Side-chain preferences of a minibinder for Mediator subunit 31

A protein surface that mixes aromatic rings with charged side chains poses a chemical problem: a partner must cover the nonpolar parts without leaving the charges deprived of both water and hydrogen bonds. The largely helical site studied here, on Mediator of RNA polymerase II transcription subunit 31 from Piroplasmida, was such a surface. Variants of a 65-residue minibinder were ranked against it, each made by one substitution in the best design so far. All structures and changes in binding were computational predictions, not experimental observations.

Target sequence: MDDCAAVSAETDNVKTSAMIDAEHNDQMRFEAELEFVQCLGNPHYLHFLATRGYFEDRRFRAYISYLQYFRLPQYIQYVKYPYCIRILELLLDDSFVQSLSNQMAIDAIEHQLMAHWICFKHERH

Starting binder sequence: NNTPSGFSLYDVYKAAYEEAEATGKASMFAGFVSTARRYLESGYSKDKALAEMLERAIAKYEELQ

The two are predicted to dock like this:
């Protein structure tokens, strides 16, 4: 029964060179944004961004808001670790963002991640 | 619905480069660098400034390995 559901190829898939280039740009942008979202799970990187004033830059705050699309069901599946999505959501919270300049807050986040990684490494063996 | 923020892919890689320069540590994941390599290898980018920034970020990552 599923075998009768042949791939519904859209006959409107005629593409120009400009459309093919635009699709490549979109795919590469998505992949880079995905990797950036995962980098935002790194407490040292968050601290760097905070101390350099990135979170005071309205363009960067808008970019973080734009990246919230990774929390949609169709995108969340690409993010390897749920904590990256949790951090991404918390970056909308001004109190959380303000804490990122505080080394104690960074140490606390790092401690939780280190405990997780230590258990993960032992599981390998 | 993709609304540009004024913060670009160039700025994303520049921030990662600056972190590596300032700290001597690369917080970016290897996947972040491999994405940059694939972008450059595609040869389709017309943004010369972005391509140069990607090359600098890759080189810095490799230096720190």
């Amino acid at each position: 029964m599923d075998d009768c559901a042949a791939v519904s190829a859209e006959t409107d898939n005629v593409k120009t060179s400009a459309m093919i280039d635009a699709e490549h740009n979109d795919q590469m942008r998505f992949e880079a944004e995905l990797e950036f979202v995962q980098c935002l799970g790194n407490p040292h990187y968050l601290h760097f961004l905070a101390t350099r004033g990135y979170f005071e830059d309205r363009r960067f705050r808008a970019y973080i808001s734009y990246l919230q699309y990774f929390r949609l069901p169709q995108y969340i599946q690409y993010v390897k670790y749920p904590y990256c999505i949790r951090i991404l959501e918390l970056l909308l919270d001004d109190s959380f963002v303000q804490s990122l300049s505080n080394q104690m807050a960074i140490d606390a986040i790092e401690h939780q991640l280190m405990a997780h990684w230590i258990c993960f490494k032992h599981e390998r063996h | 619905n993709n609304t540009p923020s004024g913060f670009s892919l160039y700025d994303v890689y520049k921030a990662a480069y600056e972190e590596a320069e300032a700290t001597g540590k690369a917080s970016m994941f290897a996947g972040f660098v491999s994405t940059a390599r694939r972008y450059l290898e595609s040869g389709y980018s017309k943004d010369k400034a972005l391509a140069e920034m990607l090359e600098r970020a890759i080189a810095k990552y490799e230096e720190l390995q």

In the starting complex, binder Phe7 and the first helix covered an aromatic stretch of the target that included Phe36, Tyr45, Phe48, Tyr54 and Tyr63. From the binder's second helix, Phe32 lay against target Glu35, Phe36 and Cys39, while Arg38 formed a salt bridge with target Glu31. Binder Tyr44, in the following loop, reached target His24, Asn25 and Met28.

The F7N variant was predicted to associate with the target far less readily than the starting design. Binder Phe7 had extended from a loop to lie among target Tyr54, Arg59, Phe60 and Tyr63, whereas no reliable complex could be modelled with asparagine. A small polar amide was probably a poor replacement for a ring in such aromatic surroundings, and phenylalanine was retained.

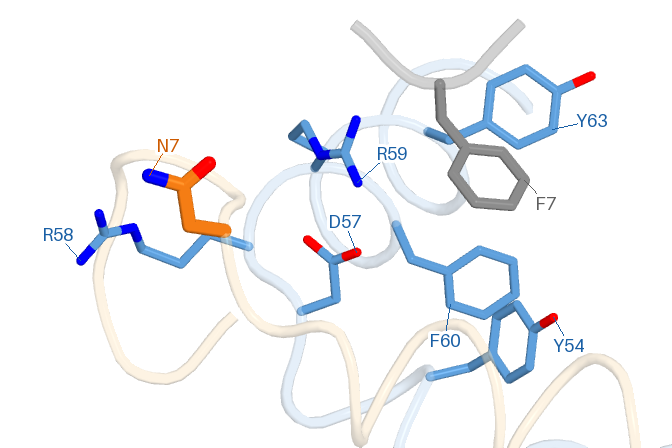
The F7N variant laid onto the earlier design's pose, with the old side chain in gray, the new one in orange and target residues, including Tyr54, Arg59, Phe60 and Tyr63, in blue. Dashes in these pictures mark polar contacts in a single prediction; some don't hold up in repeat predictions, and the text doesn't count them.

Under M28V, predicted affinity for the target fell steeply. Binder Met28, a loop residue, had rested on target Cys39, but the variant's placement was uncertain. Valine, being shorter and branched close to the backbone, may have lacked the reach or flexibility of methionine, which was kept.

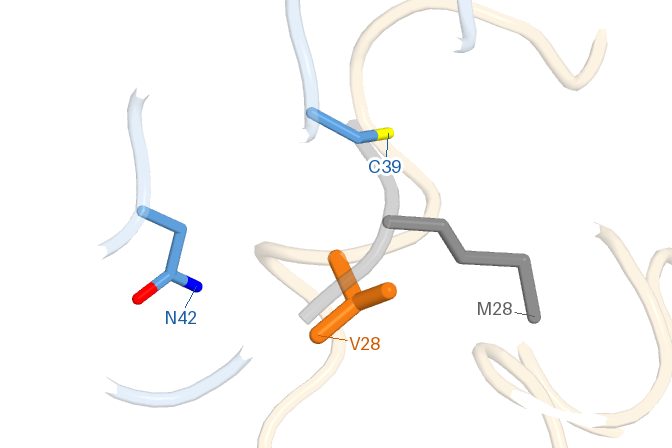
The M28V substitution in the binder, with target Cys39 and Asn42.

Introducing T35V into the binder greatly decreased its computed affinity. Thr35, on the second helix, had only grazed target Met28 and Glu31, and the variant yielded no dependable complex. Because valine is nearly the same shape as threonine, the hydroxyl may have mattered, although the sparse contacts did not explain so large a loss. Threonine stayed.

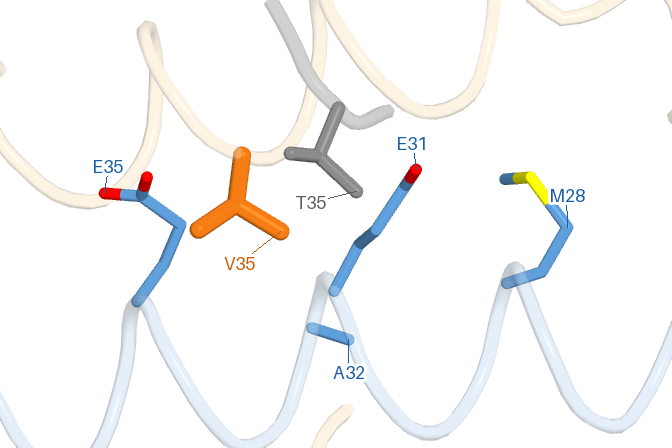
The T35V substitution, with target Met28, Glu31, Ala32 and Glu35.

The V12Y variant was expected to bind much less readily than the best design so far and was set aside. Binder Val12, on the first helix, had fitted against target Phe36 and Tyr63. With tyrosine the bound arrangement was unresolved, possibly because a space suited to valine could not hold a large ring and its hydroxyl.

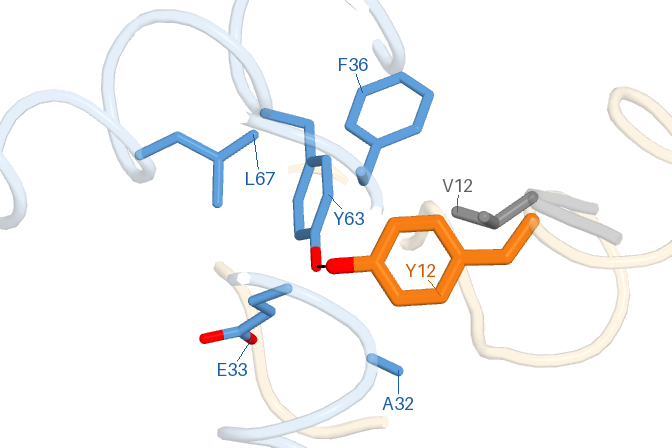
The V12Y substitution, with target Ala32, Glu33, Phe36, Tyr63 and Leu67.

With T35L, modelled affinity dropped sharply, and the substitution was discarded. The light contact of binder Thr35 with target Met28 and Glu31 gave way to a complex too uncertain to interpret. Leucine generally suits a helix better than threonine does, so its bulk or lack of polarity seemed a likelier cause than a weakened helix.

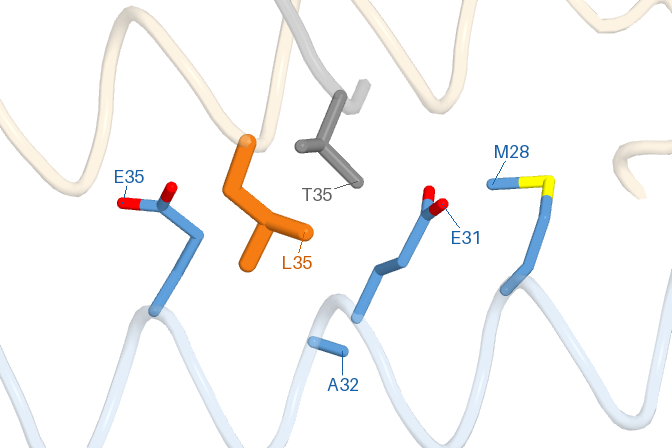
The T35L substitution, with target Met28, Glu31, Ala32 and Glu35.

Introducing V12F greatly reduced predicted affinity. Whereas binder Val12 had nestled against target Phe36 and Tyr63, this variant could not be positioned reliably. Phenylalanine lacks the hydroxyl of tyrosine yet fared similarly, which pointed to the size of the ring as the shared difficulty. Valine remained.

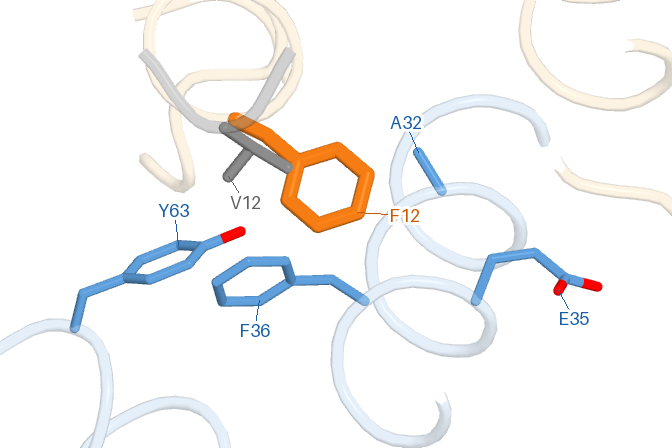
The V12F variant laid onto the earlier design's pose, with target Ala32, Glu35, Phe36 and Tyr63.

The G6E variant was computed to associate far less readily than the best design so far. Binder Gly6 had brushed target Arg59, and although glutamate can pair with arginine, no credible bound structure emerged. The loop may have needed the small size or backbone freedom of glycine to position the neighbouring Phe7. Glycine was kept.

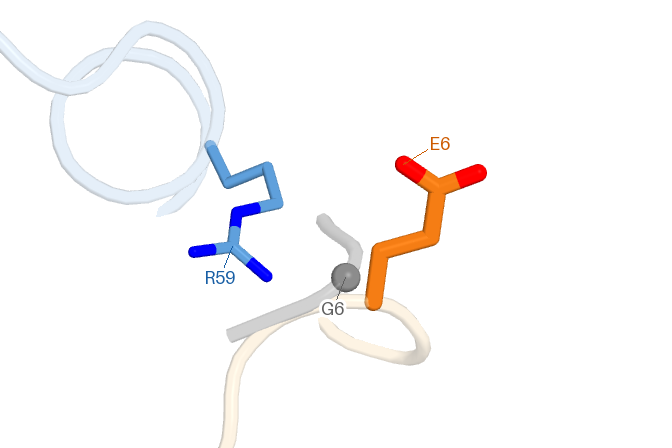
The G6E substitution, with target Arg59.

Under T35I, predicted affinity went down by a wide margin. No trustworthy contacts replaced the glancing ones between binder Thr35 and target Met28 and Glu31. Valine, leucine and isoleucine had all removed the hydroxyl, suggesting that a small polar group suited this position near the target's acidic Glu31 and Glu35. Threonine was again retained.

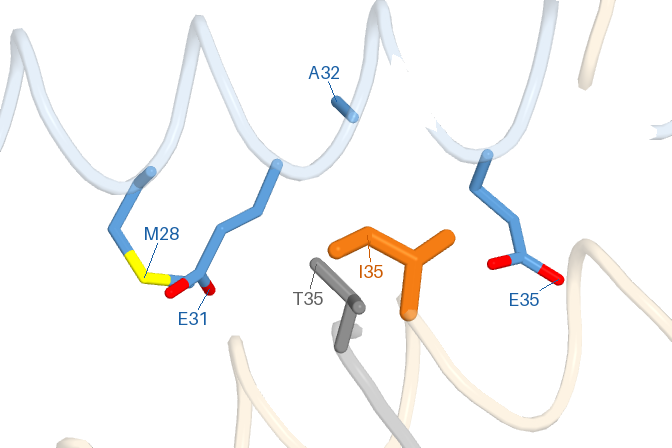
The T35I substitution, with target Met28, Glu31, Ala32 and Glu35.

Introducing E18K into the first helix severely lowered modelled affinity, so the starting design remained the best so far. Binder Glu18 had lain against target Phe48 and formed a hydrogen bond with target Tyr54, while the variant had no well-defined binding mode. Lysine reverses the charge and cannot accept a hydrogen bond from a tyrosine hydroxyl, and either difference could have contributed.

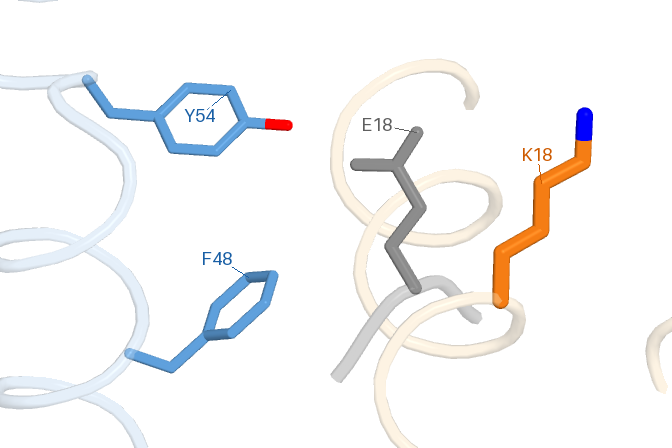
The E18K substitution, with target Phe48 and Tyr54.

The E19Y variant was predicted to associate far more readily than the best design so far. On the binder's first helix, Tyr19 met target Tyr45 and Phe48, as Glu19 had done. An aromatic ring probably covered these partners more fully and avoided the cost of drawing a carboxylate away from water. Elsewhere, binder Tyr44 ceased to pack against target Asn25. E19Y was carried forward.

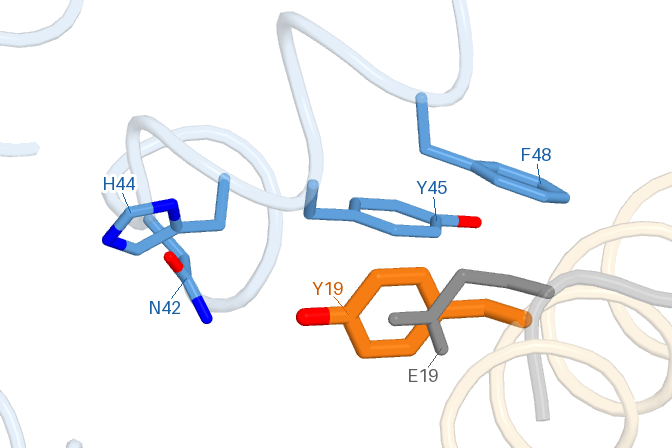
The E19Y substitution, with target Asn42, His44, Tyr45 and Phe48.

Under F32Y, computed affinity held roughly steady relative to the E19Y design. Binder Tyr32 preserved the contacts of phenylalanine with target Glu35, Phe36 and Cys39 and added a hydrogen bond to the backbone of target Phe36. That bond may only have repaid the cost of removing water from the hydroxyl. The substitution was not adopted.

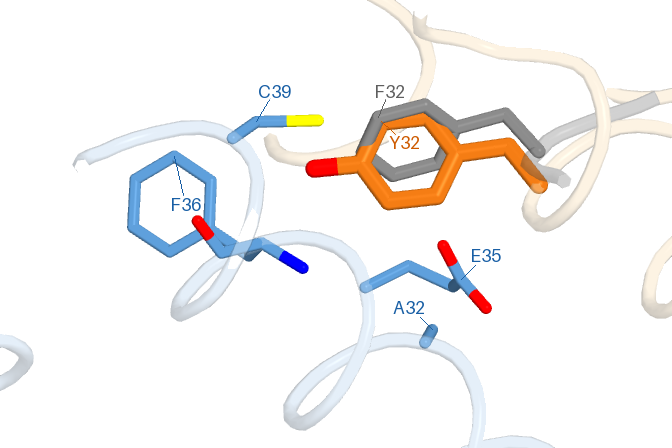
The F32Y substitution, with target Ala32, Glu35, Phe36 and Cys39.

Introducing A15E greatly decreased expected affinity. Binder Ala15, on the first helix, had held its methyl group against target Tyr54, but with glutamate the binder could not be placed with confidence. The longer, charged side chain was probably hard to accommodate in so close a fit, even with target Arg52 nearby. Alanine stayed.

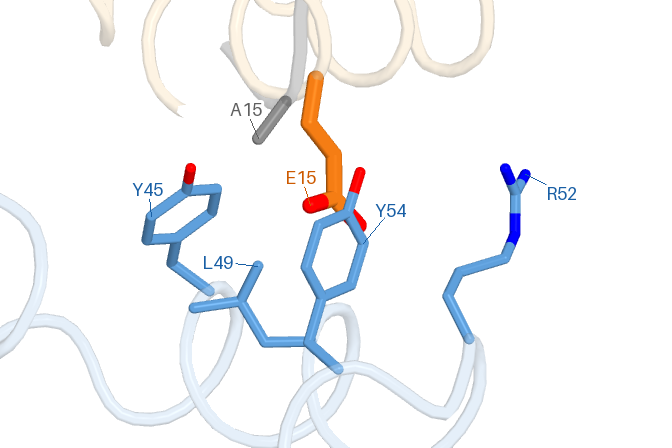
The A15E variant laid onto the earlier design's pose, with target Tyr45, Leu49, Arg52 and Tyr54.

The Y39A variant was modelled as binding about as readily as the best design so far and was not carried forward. Alanine at this second-helix position still touched target Met28, as tyrosine had, and binder Tyr44 regained its packing against target Asn25. Either the ring had contributed little, or the restored contact offset its removal.

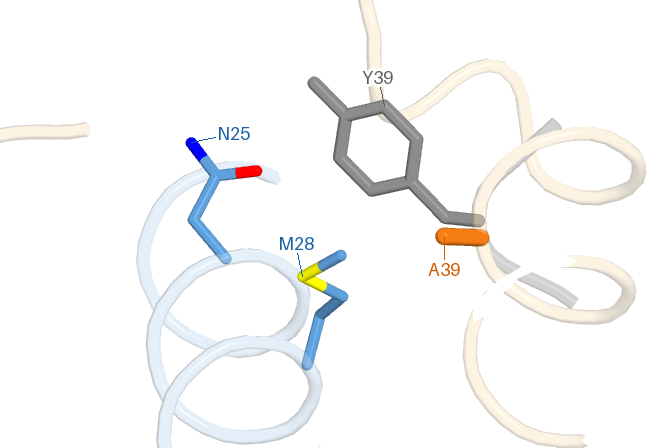
The Y39A substitution, with target Asn25 and Met28.

With S45L, predicted affinity for the target went up. Binder Ser45, in a loop, had made no persistent contact with the target, and leucine only skimmed target Asn25. However, binder Tyr13 now met target Ala32, and binder Tyr39 met target Asn25. The benefit may therefore have been indirect, arising from a small change in how the binder sat. S45L joined E19Y in the best design so far.

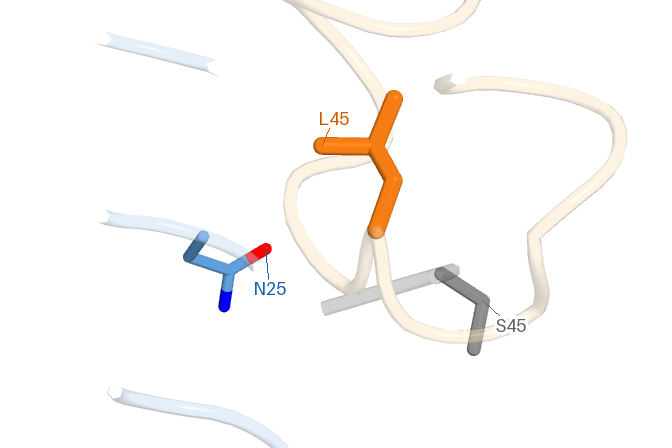
The S45L substitution, with the old binder laid onto the new pose and target Asn25 drawn.

Introducing Y19F left computed affinity essentially unchanged. Binder Phe19 lay against target Tyr45 and Phe48 just as Tyr19 had, which implied that the advantage over glutamate came from the ring and owed little to the hydroxyl. Tyrosine was kept.

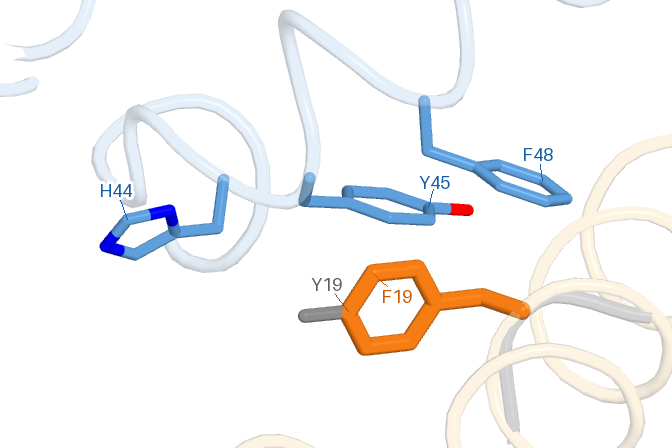
The Y19F substitution, with target His44, Tyr45 and Phe48.

The F32M variant was predicted to associate more readily than the best design so far. In that design, binder Phe32 had contacted target Ala32, Glu35 and Phe36. Methionine instead lay against target Glu35 and Cys39, and binder Met28 also regained contact with Cys39. A flexible, unbranched side chain may have followed this surface more closely than a rigid ring and allowed the adjacent loop to settle. The substitution was adopted.

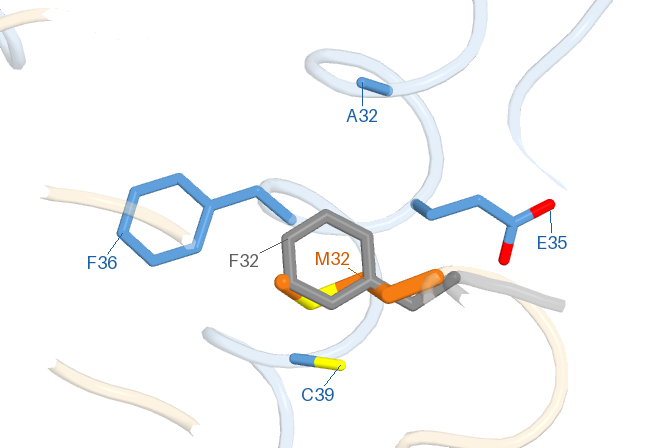
The F32M substitution, with target Ala32, Glu35, Phe36 and Cys39.

The best design overall combined E19Y, S45L and F32M. It was predicted to bind far better than the starting design, and its interface was modelled with confidence.

Final binder sequence: NNTPSGFSLYDVYKAAYEYAEATGKASMFAGMVSTARRYLESGYLKDKALAEMLERAIAKYEELQ

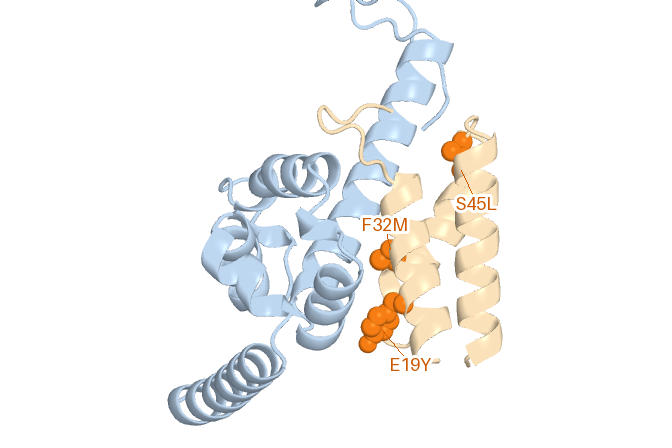
The whole final complex, with the target in pale blue, the binder in pale orange and the side chains introduced by E19Y, F32M and S45L as orange spheres.

Taken together, the predictions favored a binder that met the target's aromatic patches with rings at particular positions: phenylalanine at binder position 7, against target Tyr54, Phe60 and Tyr63, and tyrosine or phenylalanine at position 19, against target Tyr45 and Phe48. Around target Cys39 they favored flexible methionines at binder positions 28 and 32. They also preferred binder Glu18, hydrogen-bonded to target Tyr54, along with threonine at binder position 35 and leucine at position 45, the latter perhaps for an indirect effect. The salt bridge from binder Arg38 to target Glu31 was present in the starting and final designs but was not tested, while the ring of binder Tyr39 appeared dispensable in the one background examined.

The substitutions to avoid, according to the same predictions, were those that placed glutamate at binder Gly6 or Ala15, an aromatic ring at Val12, a small amide at Phe7, a positive charge at Glu18, a short branched chain at Met28 or an aliphatic side chain at Thr35. Neither added hydrophobic bulk nor an added hydrogen bond was sufficient in itself to raise predicted affinity, which appeared to depend on how well each side chain matched the space and polarity of its own part of the site.